Biochemist: The target is a Prevotellaceae ATPase: MQIDLLIDRADDAVNVCEMKFYKAPYAVTKGYAQVQNSRLQALEEKNPAKTFLLTYVGNSELVSNEYSDIFRASVTLDDLFI

The starting antibody Fv, numbered sequentially along each chain, is: VH: QVQLVQSGAEVKKPGASVKLSCKASGFTIIDHRISWVRQAPGQGLEWMGEIRPFFGKANYAQKFQGRVTITADTSTSTAYMELSSLRSEDTAVYYCARRSAGGGYGGGYPPKPDIFSWGQGTLVTVSS VL: DIQMTQSPSSLSASVGDKVTITCHASQGISNYLAWYQQKPGKAPKPLIYAASNLQSGVPSRFSGGGSGADYTLTISSLQPEDFATYYCQQYHTYPFTFGQGTKVEIK

Predicted complex (target, then binder):
């Protein structure tokens, strides 16, 4: 699996960061959501102590559609380096 | 305030089923895990299973596999545990418990350190 | 399944005593270990997660330690409200098993 960034938090949550720096609002596709759902489940099966939260890191708005809820968190670049 | 409020006590006969509820307030269960743990009178704690509501996936202790079903309804923030083919040794207090971070990104900055919280328990008595 | 063995099963102690409870796992659990306090008729109260991190509101007299397969809960100066049963739980590998409990009684 290809992972852009993992933030392993002290409360046993893990932000699985996906970096998207598009000029236009980003719309999640069905295929992307299916791949990420399978990826997150595999990570949790191997690490049952952890909870993995797909995290959008981007400079453009995340479009709200029926697949966008695969992202459970959103952070700015500033939030990553505080 | 984070709370887990459980359904009321049950009295059942052997062979029946029971379905217990566990309602969350102060958080949404979709980003957490909800465990079920029981304690027979005078005995220790016994883990039964847990659900990851985001995936709708549950994991069970082998002892309960085939008799227990753990589900969640994220729209009502409620988890359920159903135990079938009840026996007298299933008499116990049944607890639900939350496991994992309080809130997703930004909802807990700095992240809350409390990764465990428990409901008040539900007594299930199985007697003939 | 990972077996969790607590020692001792019970102990008698006086207010002000230092109390140490141990928890042995049948294999390494990478610090995925919680401690709970339970009083009669009450739900377990979380004390420690990840072997050594205090839950919020837990007094600093409680501390957790250890690594690998061997862990400890220490109460540095026992208080009247600390007489209870204590459980460890591993959450490394399903099923997330508990120790059998340690009852701390007034001497």
């Amino acid at each position: 699996m290809q992972i852009d960034l993992l933030i392993d938090r002290a409360d046993d949550a893990v932000n699985v960061c996906e970096m998207k720096f598009y000029k236009a609002p980003y719309a999640v596709t069905k295929g992307y959501a299916q791949v990420q759902n399978s990826r997150l489940q595999a990570l949790e099966e191997k690490n049952p102590a952890k909870t993995f939260l797909l995290t959008y890191v981007g400079n453009s708005e995340l479009v709200s559609n029926e697949y966008s809820d695969i992202f459970r968190a959103s952070v700015t670049l500033d939030d990553l380096f505080i | 305030q984070v709370q887990l409020v459980q359904s009321g006590a049950e009295v059942k006969k052997p062979g029946a089923s029971v379905k217990l509820s566990c309602k969350a307030s102060g958080f949404t269960i979709i980003d957490h895990r909800i465990s079920w743990v029981r304690q027979a009178p005078g005995q220790g704690l016994e883990w039964m299973g847990e659900i990851r509501p985001f995936f709708g996936k549950a994991n069970y202790a082998q002892k309960f596999q085939g008799r227990v079903t753990i589900t969640a309804d994220t729209s009502t923030s409620t988890a359920y545990m159903e135990l079938s083919s009840l026996r007298s040794e299933d008499t116990a207090v049944y607890y639900c418990a939350r496991r994992s971070a309080g809130g997703g990104y930004g909802g807990g900055y700095p992240p809350k350190p409390d990764i465990f919280s428990w409901g008040q328990g539900t007594l299930v008595t199985v007697s003939s | 399944d990972i077996q969790m063995t607590q020692s001792p099963s019970s102990l008698s102690a006086s207010v002000g005593d230092k109390v140490t409870i141990t928890c042995h796992a049948s294999q390494g659990i990478s610090n995925y270990l919680a401690w709970y306090q339970q009083k009669p008729g009450k739900a377990p109260k979380p004390l420690i997660y990840a072997a050594s991190n205090l839950q919020s509101g837990v007094p600093s007299r409680f501390s957790g330690g250890g690594s690998g397969a061997d862990y400890t809960l220490t109460i540095s100066s026992l208080q009247p409200e600390d007489f209870a049963t204590y459980y460890c739980q591993q959450y490394h590998t399903y099923p997330f098993t508990f120790g059998q409990g340690t009852k701390v009684e007034i001497k």

Structural biologist: Every structure and binding outcome here is computed, not measured.

Biochemist: Heavy-chain p.Gly106Pro and p.Gly108Ser replace CDR-H3 glycines with no steady target contact. How would you characterise their impact on the bound state?

Structural biologist: It is predicted to be greatly destabilised. No reliable pose emerges, and the contacts don't explain why.

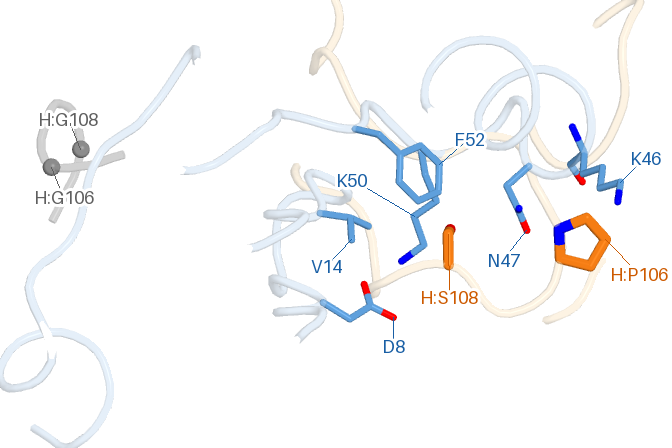
Heavy-chain p.Gly106Pro and p.Gly108Ser are overlaid on the earlier pose, with old side chains gray, new ones orange and target residues, including Asp8 and Lys50, blue. Only one of the repeated predictions is pictured each time, with dashes for its possible hydrogen bonds; the text goes by what most predictions agree on, which may be fewer bonds.

Biochemist: In CDR-H2, heavy-chain Arg52 salt-bridges target Glu44, and heavy-chain Phe55 rests against target Asn37, Leu40 and Gln41. Is the p.Arg52Tyr, p.Phe55His variant the better binder?

Structural biologist: No, it is predicted far worse, without a credible pose. Losing a charge pair and hydrophobic cover together may loosen the hold on this helix.

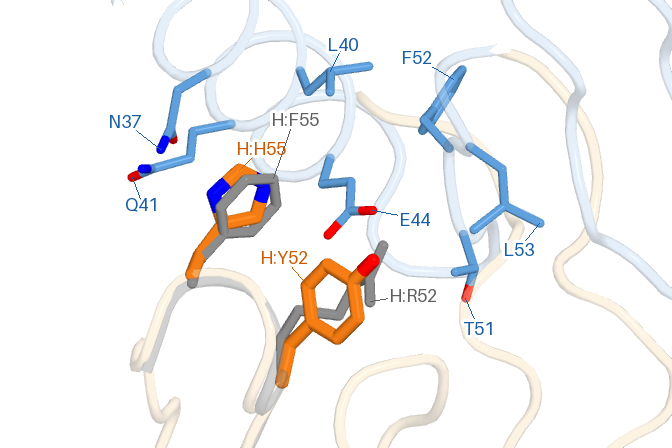
Heavy-chain p.Arg52Tyr and p.Phe55His are overlaid on the earlier pose near target Leu40 and Glu44.

Biochemist: Heavy-chain Asp31 salt-bridges target Arg72, heavy-chain Gly104 grazes target Arg9, and light-chain Phe96 contacts target Pro48. With p.Asp31Arg, p.Gly104Arg and p.Phe96Ala, would binding remain the same?

Structural biologist: No, predicted binding drops sharply, leaving the placement uncertain. The new arginines may repel the target's, while alanine offers less packing surface.

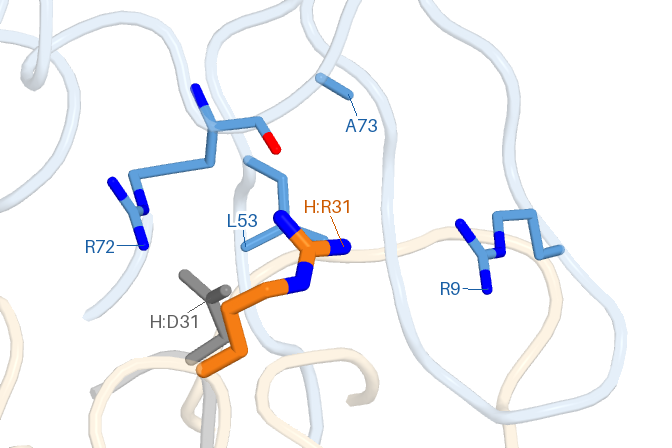
Heavy-chain p.Asp31Arg is overlaid on the earlier pose near target Leu53 and Arg72.

Biochemist: Tell me whether heavy-chain p.Tyr109Leu with light-chain p.Tyr94Met affects binding. The first tyrosine brushes target Ile82; the second lies against target Pro48.

Structural biologist: It seems to: modelled binding weakens greatly, with no dependable pose. Losing the ring against target Pro48 may contribute.

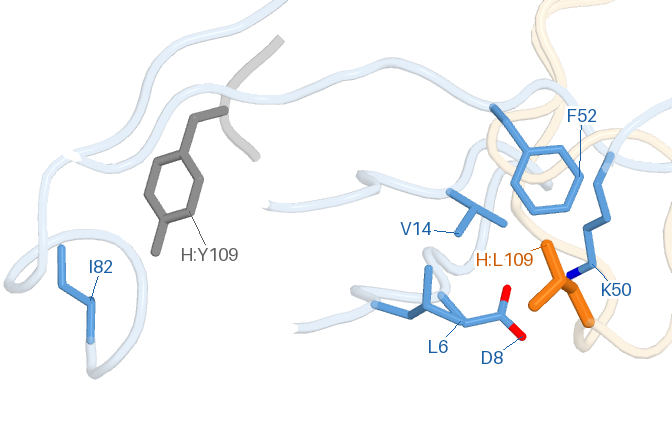
Heavy-chain p.Tyr109Leu is overlaid on the earlier pose near target Ile82.

Biochemist: How do heavy-chain p.Tyr105Ser, p.Gly107Phe and p.Tyr109Gln affect the bound state? The first site contacts target Ala73 and Val75, the second nothing steadily, and the third skims target Ile82.

Structural biologist: It is predicted to be stabilised, making this the running best. Heavy-chain Phe107 packs against target Leu5, Ile7, Val75 and Leu80, heavy-chain Ser105 makes a backbone hydrogen bond to target Asn15, and heavy-chain Gln109 has no steady partner. Nearby loop glycines add backbone bonds to target Arg9 and Asn15. Covering that hydrophobic patch plausibly helps, though no edit is isolated.

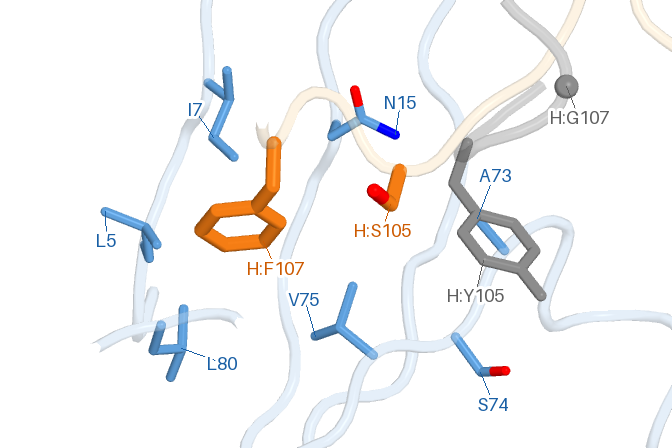
Heavy-chain p.Tyr105Ser and p.Gly107Phe appear with target Ile7, Asn15, Val75 and Leu80.

Biochemist: Is a variant with heavy-chain p.Phe55Met and p.Arg99Glu better? The phenylalanine covers the helix around target Leu40; the arginine hydrogen-bonds to the backbone of target Pro48 and Ala49.

Structural biologist: No, it is predicted far worse and finds no convincing pose. Glutamate cannot donate hydrogen bonds to backbone carbonyls, which may be part of the cost.

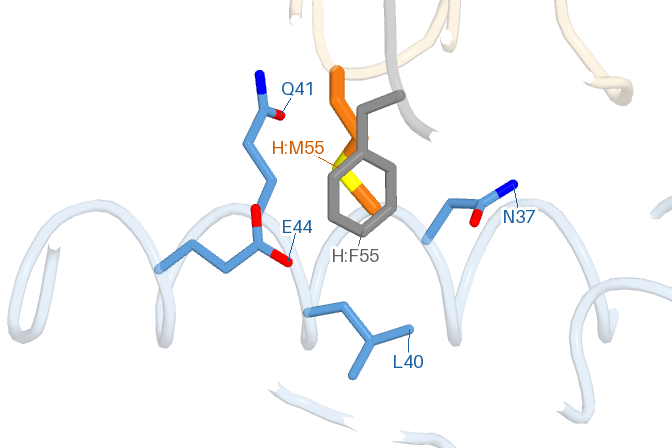
Heavy-chain p.Phe55Met appears with target Asn37, Leu40 and Gln41.

Biochemist: Heavy-chain Gly104 and Gly106 both make backbone hydrogen bonds to target Asn15, the former also to target Arg9. With p.Gly104Pro and p.Gly106Pro, would binding stay the same?

Structural biologist: No, it is expected to increase, and both edits carry forward. Heavy-chain Pro104 keeps its bonds and contacts target Arg72, while heavy-chain Pro106 fits against target Ile7, Asn15 and Val75. The rings probably stiffen the loop while adding packing. Heavy-chain Pro106 also appears in the unfavorable first variant, so its surroundings seem to matter.

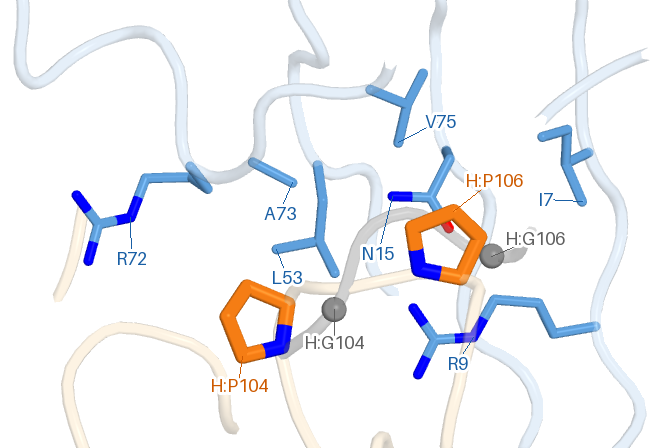
Heavy-chain p.Gly104Pro and p.Gly106Pro appear with target Ile7, Asn15 and Arg72.

Biochemist: Tell me whether heavy-chain p.Phe54Thr and p.Arg99Asn affect binding. The phenylalanine leans on target Ile70 and Arg72; the arginine holds the backbone of target Pro48 and Ala49.

Structural biologist: They seem to: predicted binding is much weaker, with no trustworthy pose. Both shorter side chains may fail to reach the old partners.

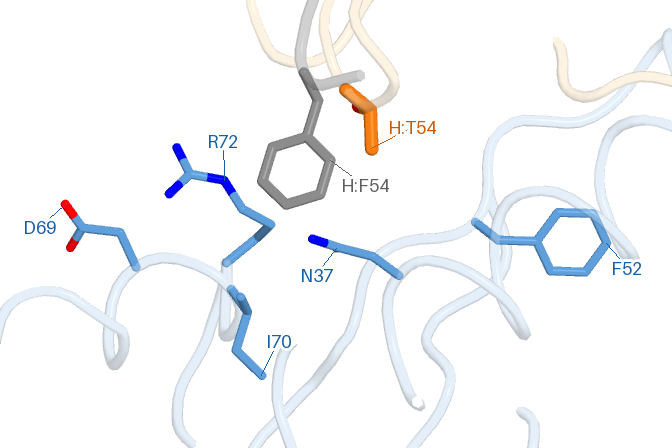
Heavy-chain p.Phe54Thr is overlaid on the earlier pose near target Ile70 and Arg72.

Biochemist: What do heavy-chain p.Arg99Tyr, p.Ala101Val and p.Phe107Trp do to the bound state? The arginine holds that same backbone, the alanine grazes target Arg9, Asp11 and Ala13, and the phenylalanine contacts target Val75, Asp79 and Leu80.

Structural biologist: The model has it strongly destabilised. Heavy-chain Val101 meets target Ala13 and Thr51, and heavy-chain Trp107 stays on the hydrophobic patch. However, heavy-chain Tyr99 has no steady contact, and heavy-chain Arg33 loses its salt bridge to target Glu44. The polar losses probably outweigh the added packing.

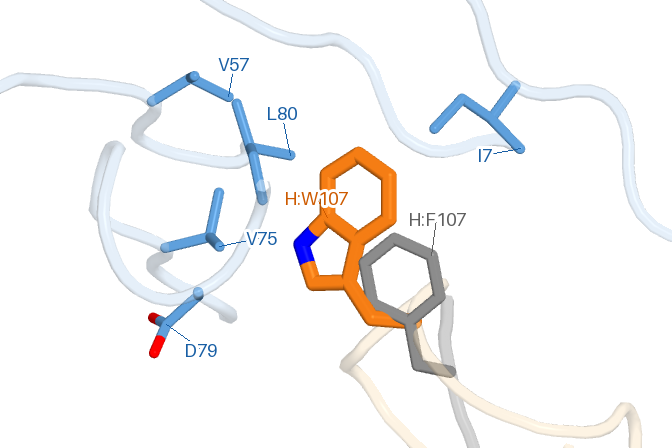
Heavy-chain p.Phe107Trp appears with target Ile7, Val75 and Leu80.

Biochemist: Is heavy-chain p.Gly103Glu with light-chain p.Tyr32Trp better? The glycine's backbone bonds to target Arg9; the tyrosine sits against target Ala49 and Lys50.

Structural biologist: No, it is predicted worse. Those contacts persist and the tryptophan adds target Asp12, but heavy-chain Pro113 leaves target Asp11. The contacts give no clear explanation.

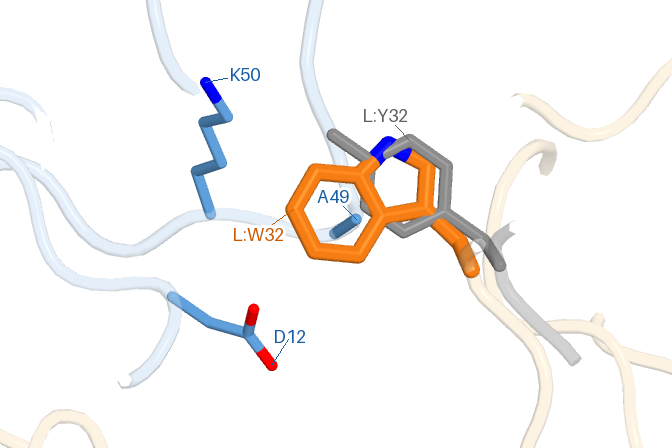
Light-chain p.Tyr32Trp appears with target Asp12, Ala49 and Lys50.

Biochemist: Heavy-chain Arg33 bonds to target Glu44 and Lys50, heavy-chain Ser100 skims target Asp11 and Thr51, and light-chain Phe96 covers target Pro48. Would p.Arg33Trp, p.Ser100Arg and p.Phe96Ser leave binding unchanged?

Structural biologist: No, computed binding falls steeply, and the pose is unresolved. A lost salt bridge, added bulk and a missing ring could each contribute.

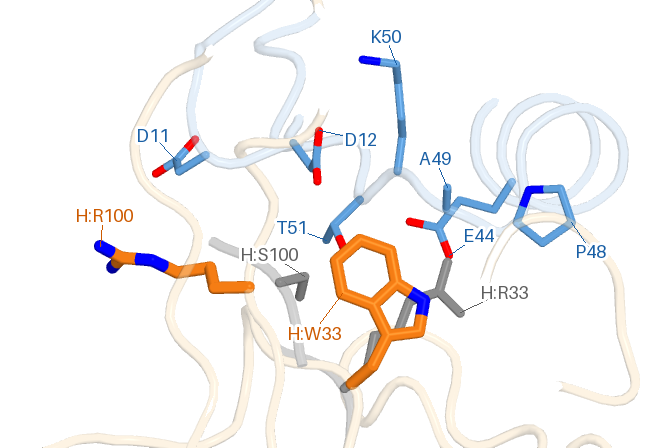
Heavy-chain p.Arg33Trp and p.Ser100Arg are overlaid on the earlier pose near target Asp11, Glu44 and Thr51.

Biochemist: Do heavy-chain p.Gly102Pro and p.Gly108Ser affect binding? The first glycine's backbone bonds to target Asp11; the second has no lasting contact.

Structural biologist: They seem to: predicted binding improves, and both join the running best. Heavy-chain Pro102 nestles against target Asp11, Ala13 and Thr51, while the serine has no steady partner. A less flexible loop may again help.

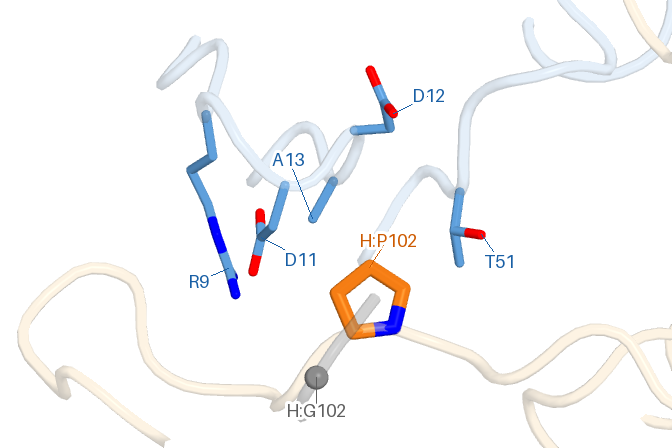
Heavy-chain p.Gly102Pro appears with target Asp11, Ala13 and Thr51.

Biochemist: How do heavy-chain p.Phe55Leu and p.Gly103Asp affect the bound state? The phenylalanine now touches target Leu40, Gln41 and Glu44; the glycine bonds to target Arg9.

Structural biologist: It is predicted to be essentially unaltered, so the running best stands. Both replacements keep those contacts, and leucine adds backbone bonds to target Asn37 and Gln41. An aliphatic side chain apparently suffices there.

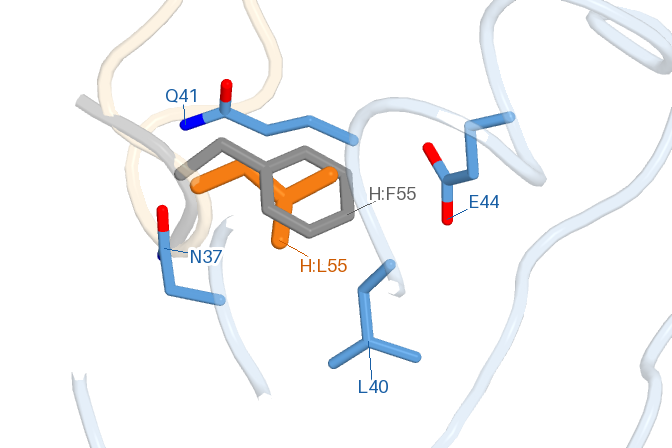
Heavy-chain p.Phe55Leu appears with target Leu40, Gln41 and Glu44.

Biochemist: Is a variant with heavy-chain p.Asp31Glu and p.Phe55Arg plus light-chain p.Phe96His better? The old residues contact target Arg72, the helix around target Leu40, and target Pro48, respectively.

Structural biologist: No, it is predicted far worse. Heavy-chain Glu31 keeps its salt bridge, and heavy-chain Arg55 pairs with target Glu44, but heavy-chain Arg33 loses that pairing. The histidine lets go of target Pro48. Competing charges and lost packing may both hurt.

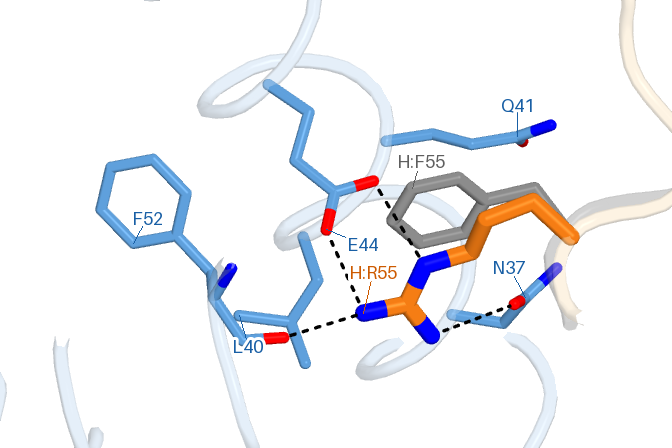
Heavy-chain p.Phe55Arg appears with target Asn37, Leu40 and Glu44.

Biochemist: Would binding stay the same with heavy-chain p.Arg99Lys and p.Pro106Glu? The arginine bonds to target Pro48 and Ala49; the proline contacts target Ile7, Arg9, Asn15 and Val75.

Structural biologist: No, a large decrease is predicted. The lysine trades the bond to target Pro48 for a salt bridge with target Asp12, and the glutamate retains only target Arg9. A charge probably suits the proline's partly hydrophobic site poorly.

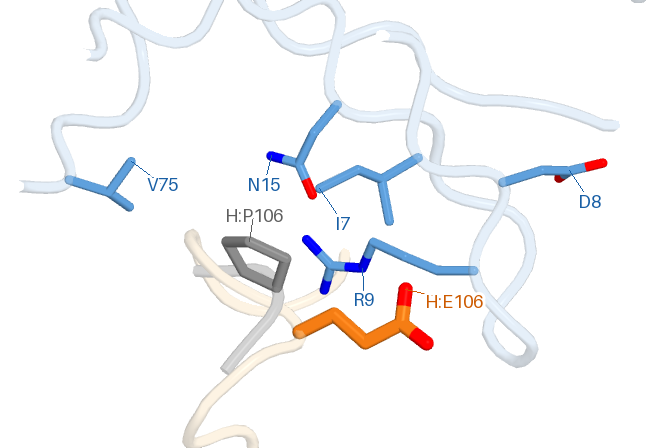
Heavy-chain p.Pro106Glu appears with target Ile7, Arg9 and Val75.

Biochemist: Tell me whether heavy-chain p.Arg33Lys and p.Gly103Asp affect binding. The arginine salt-bridges target Glu44 and bonds to the backbone of target Pro48 and Lys50; the glycine bonds to target Arg9.

Structural biologist: They seem to: modelled binding improves, and both are kept. Lysine retains target Glu44 and Lys50 and gains a hydrogen bond to target Thr51. Aspartate keeps the backbone bond. Its earlier appearance in a neutral variant hints that lysine matters more, without proving it.

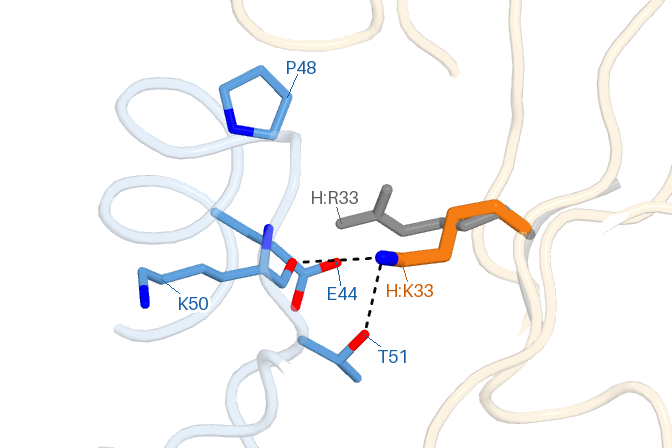
Heavy-chain p.Arg33Lys appears with target Glu44, Lys50 and Thr51.

Biochemist: Heavy-chain Lys57 touches target Gln41, and heavy-chain Pro102 touches target Asp11 and Ala13. How do p.Lys57Leu and p.Pro102Tyr affect the bound state?

Structural biologist: It is predicted to be heavily destabilised. Leucine keeps its contact, but tyrosine only brushes target Asp11. Losing proline's compact fit and rigidity is a plausible cause.

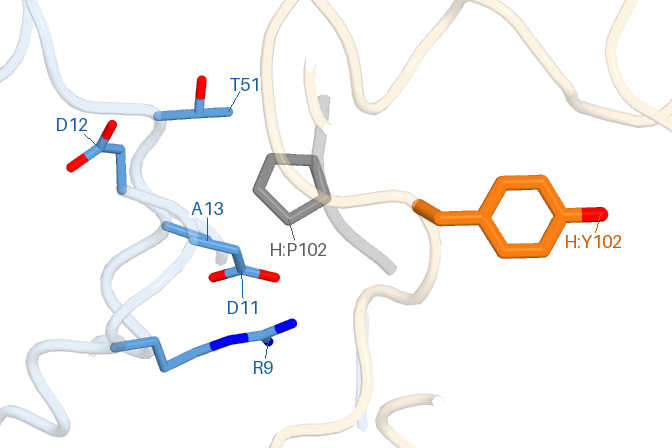
Heavy-chain p.Pro102Tyr appears with target Asp11 and Ala13.

Biochemist: Is a variant with heavy-chain p.Lys33Thr and p.Phe54Leu plus light-chain p.Tyr32Trp better? The lysine holds target Glu44, Lys50 and Thr51, the phenylalanine target Asn37, Ile70 and Arg72, and the tyrosine target Asp12 and Ala49.

Structural biologist: No, it is predicted far worse. Threonine makes no steady contact, leucine misses target Ile70, and tryptophan loses the hydrogen bond to target Asp12. Any of these losses could matter.

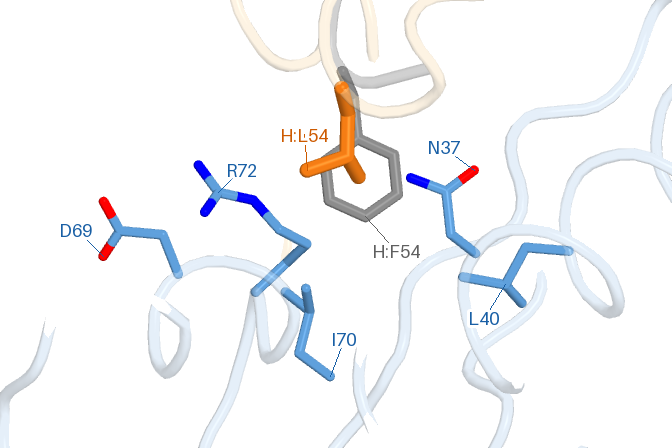
Heavy-chain p.Phe54Leu appears with target Asn37, Ile70 and Arg72.

Biochemist: Which design is best overall?

Structural biologist: It carries heavy-chain p.Arg33Lys, p.Gly102Pro, p.Gly103Asp, p.Gly104Pro, p.Tyr105Ser, p.Gly106Pro, p.Gly107Phe, p.Gly108Ser and p.Tyr109Gln. It has a confidently modelled interface and is predicted to bind far better than the start: VH: QVQLVQSGAEVKKPGASVKLSCKASGFTIIDHKISWVRQAPGQGLEWMGEIRPFFGKANYAQKFQGRVTITADTSTSTAYMELSSLRSEDTAVYYCARRSAPDPSPFSQPPKPDIFSWGQGTLVTVSS VL: DIQMTQSPSSLSASVGDKVTITCHASQGISNYLAWYQQKPGKAPKPLIYAASNLQSGVPSRFSGGGSGADYTLTISSLQPEDFATYYCQQYHTYPFTFGQGTKVEIK

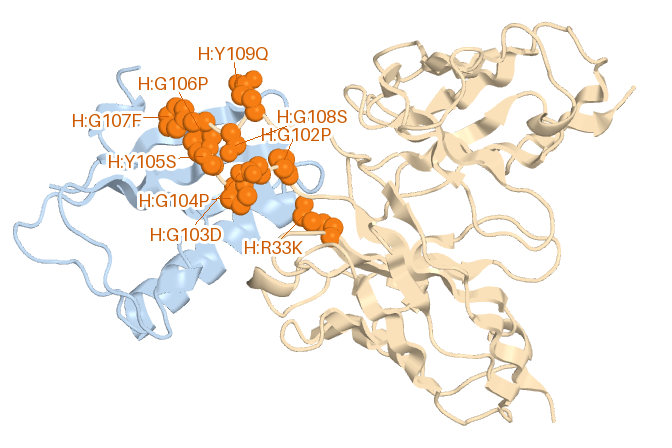
The final complex shows the target pale blue, the binder pale orange and the changed side chains as orange spheres.

Biochemist: What does this target want from a binder?

Structural biologist: The predictions favor a proline-rich CDR-H3. Heavy-chain Pro102, Pro104 and Pro106 supply packing, the loop's backbone bonds to target Arg9 and Asn15, and heavy-chain Phe107 covers target Val75 and Leu80.

They also favor complementary polar groups: heavy-chain Lys33 and Arg52 at target Glu44, heavy-chain Asp31 at target Arg72, and heavy-chain Arg99 at the backbone of target Pro48. Rings complete the interface, with heavy-chain Phe54 on target Ile70, light-chain Tyr32 at target Asp12 and Ala49, and light-chain Tyr94 and Phe96 on target Pro48. Heavy-chain position 55 suits phenylalanine or leucine.

The predictions argue against reversing those charges, replacing heavy-chain Arg99, stripping rings from around target Pro48, or exchanging the packing prolines for bulky or charged residues. Because the edits come in groups, each single-position preference remains an inference.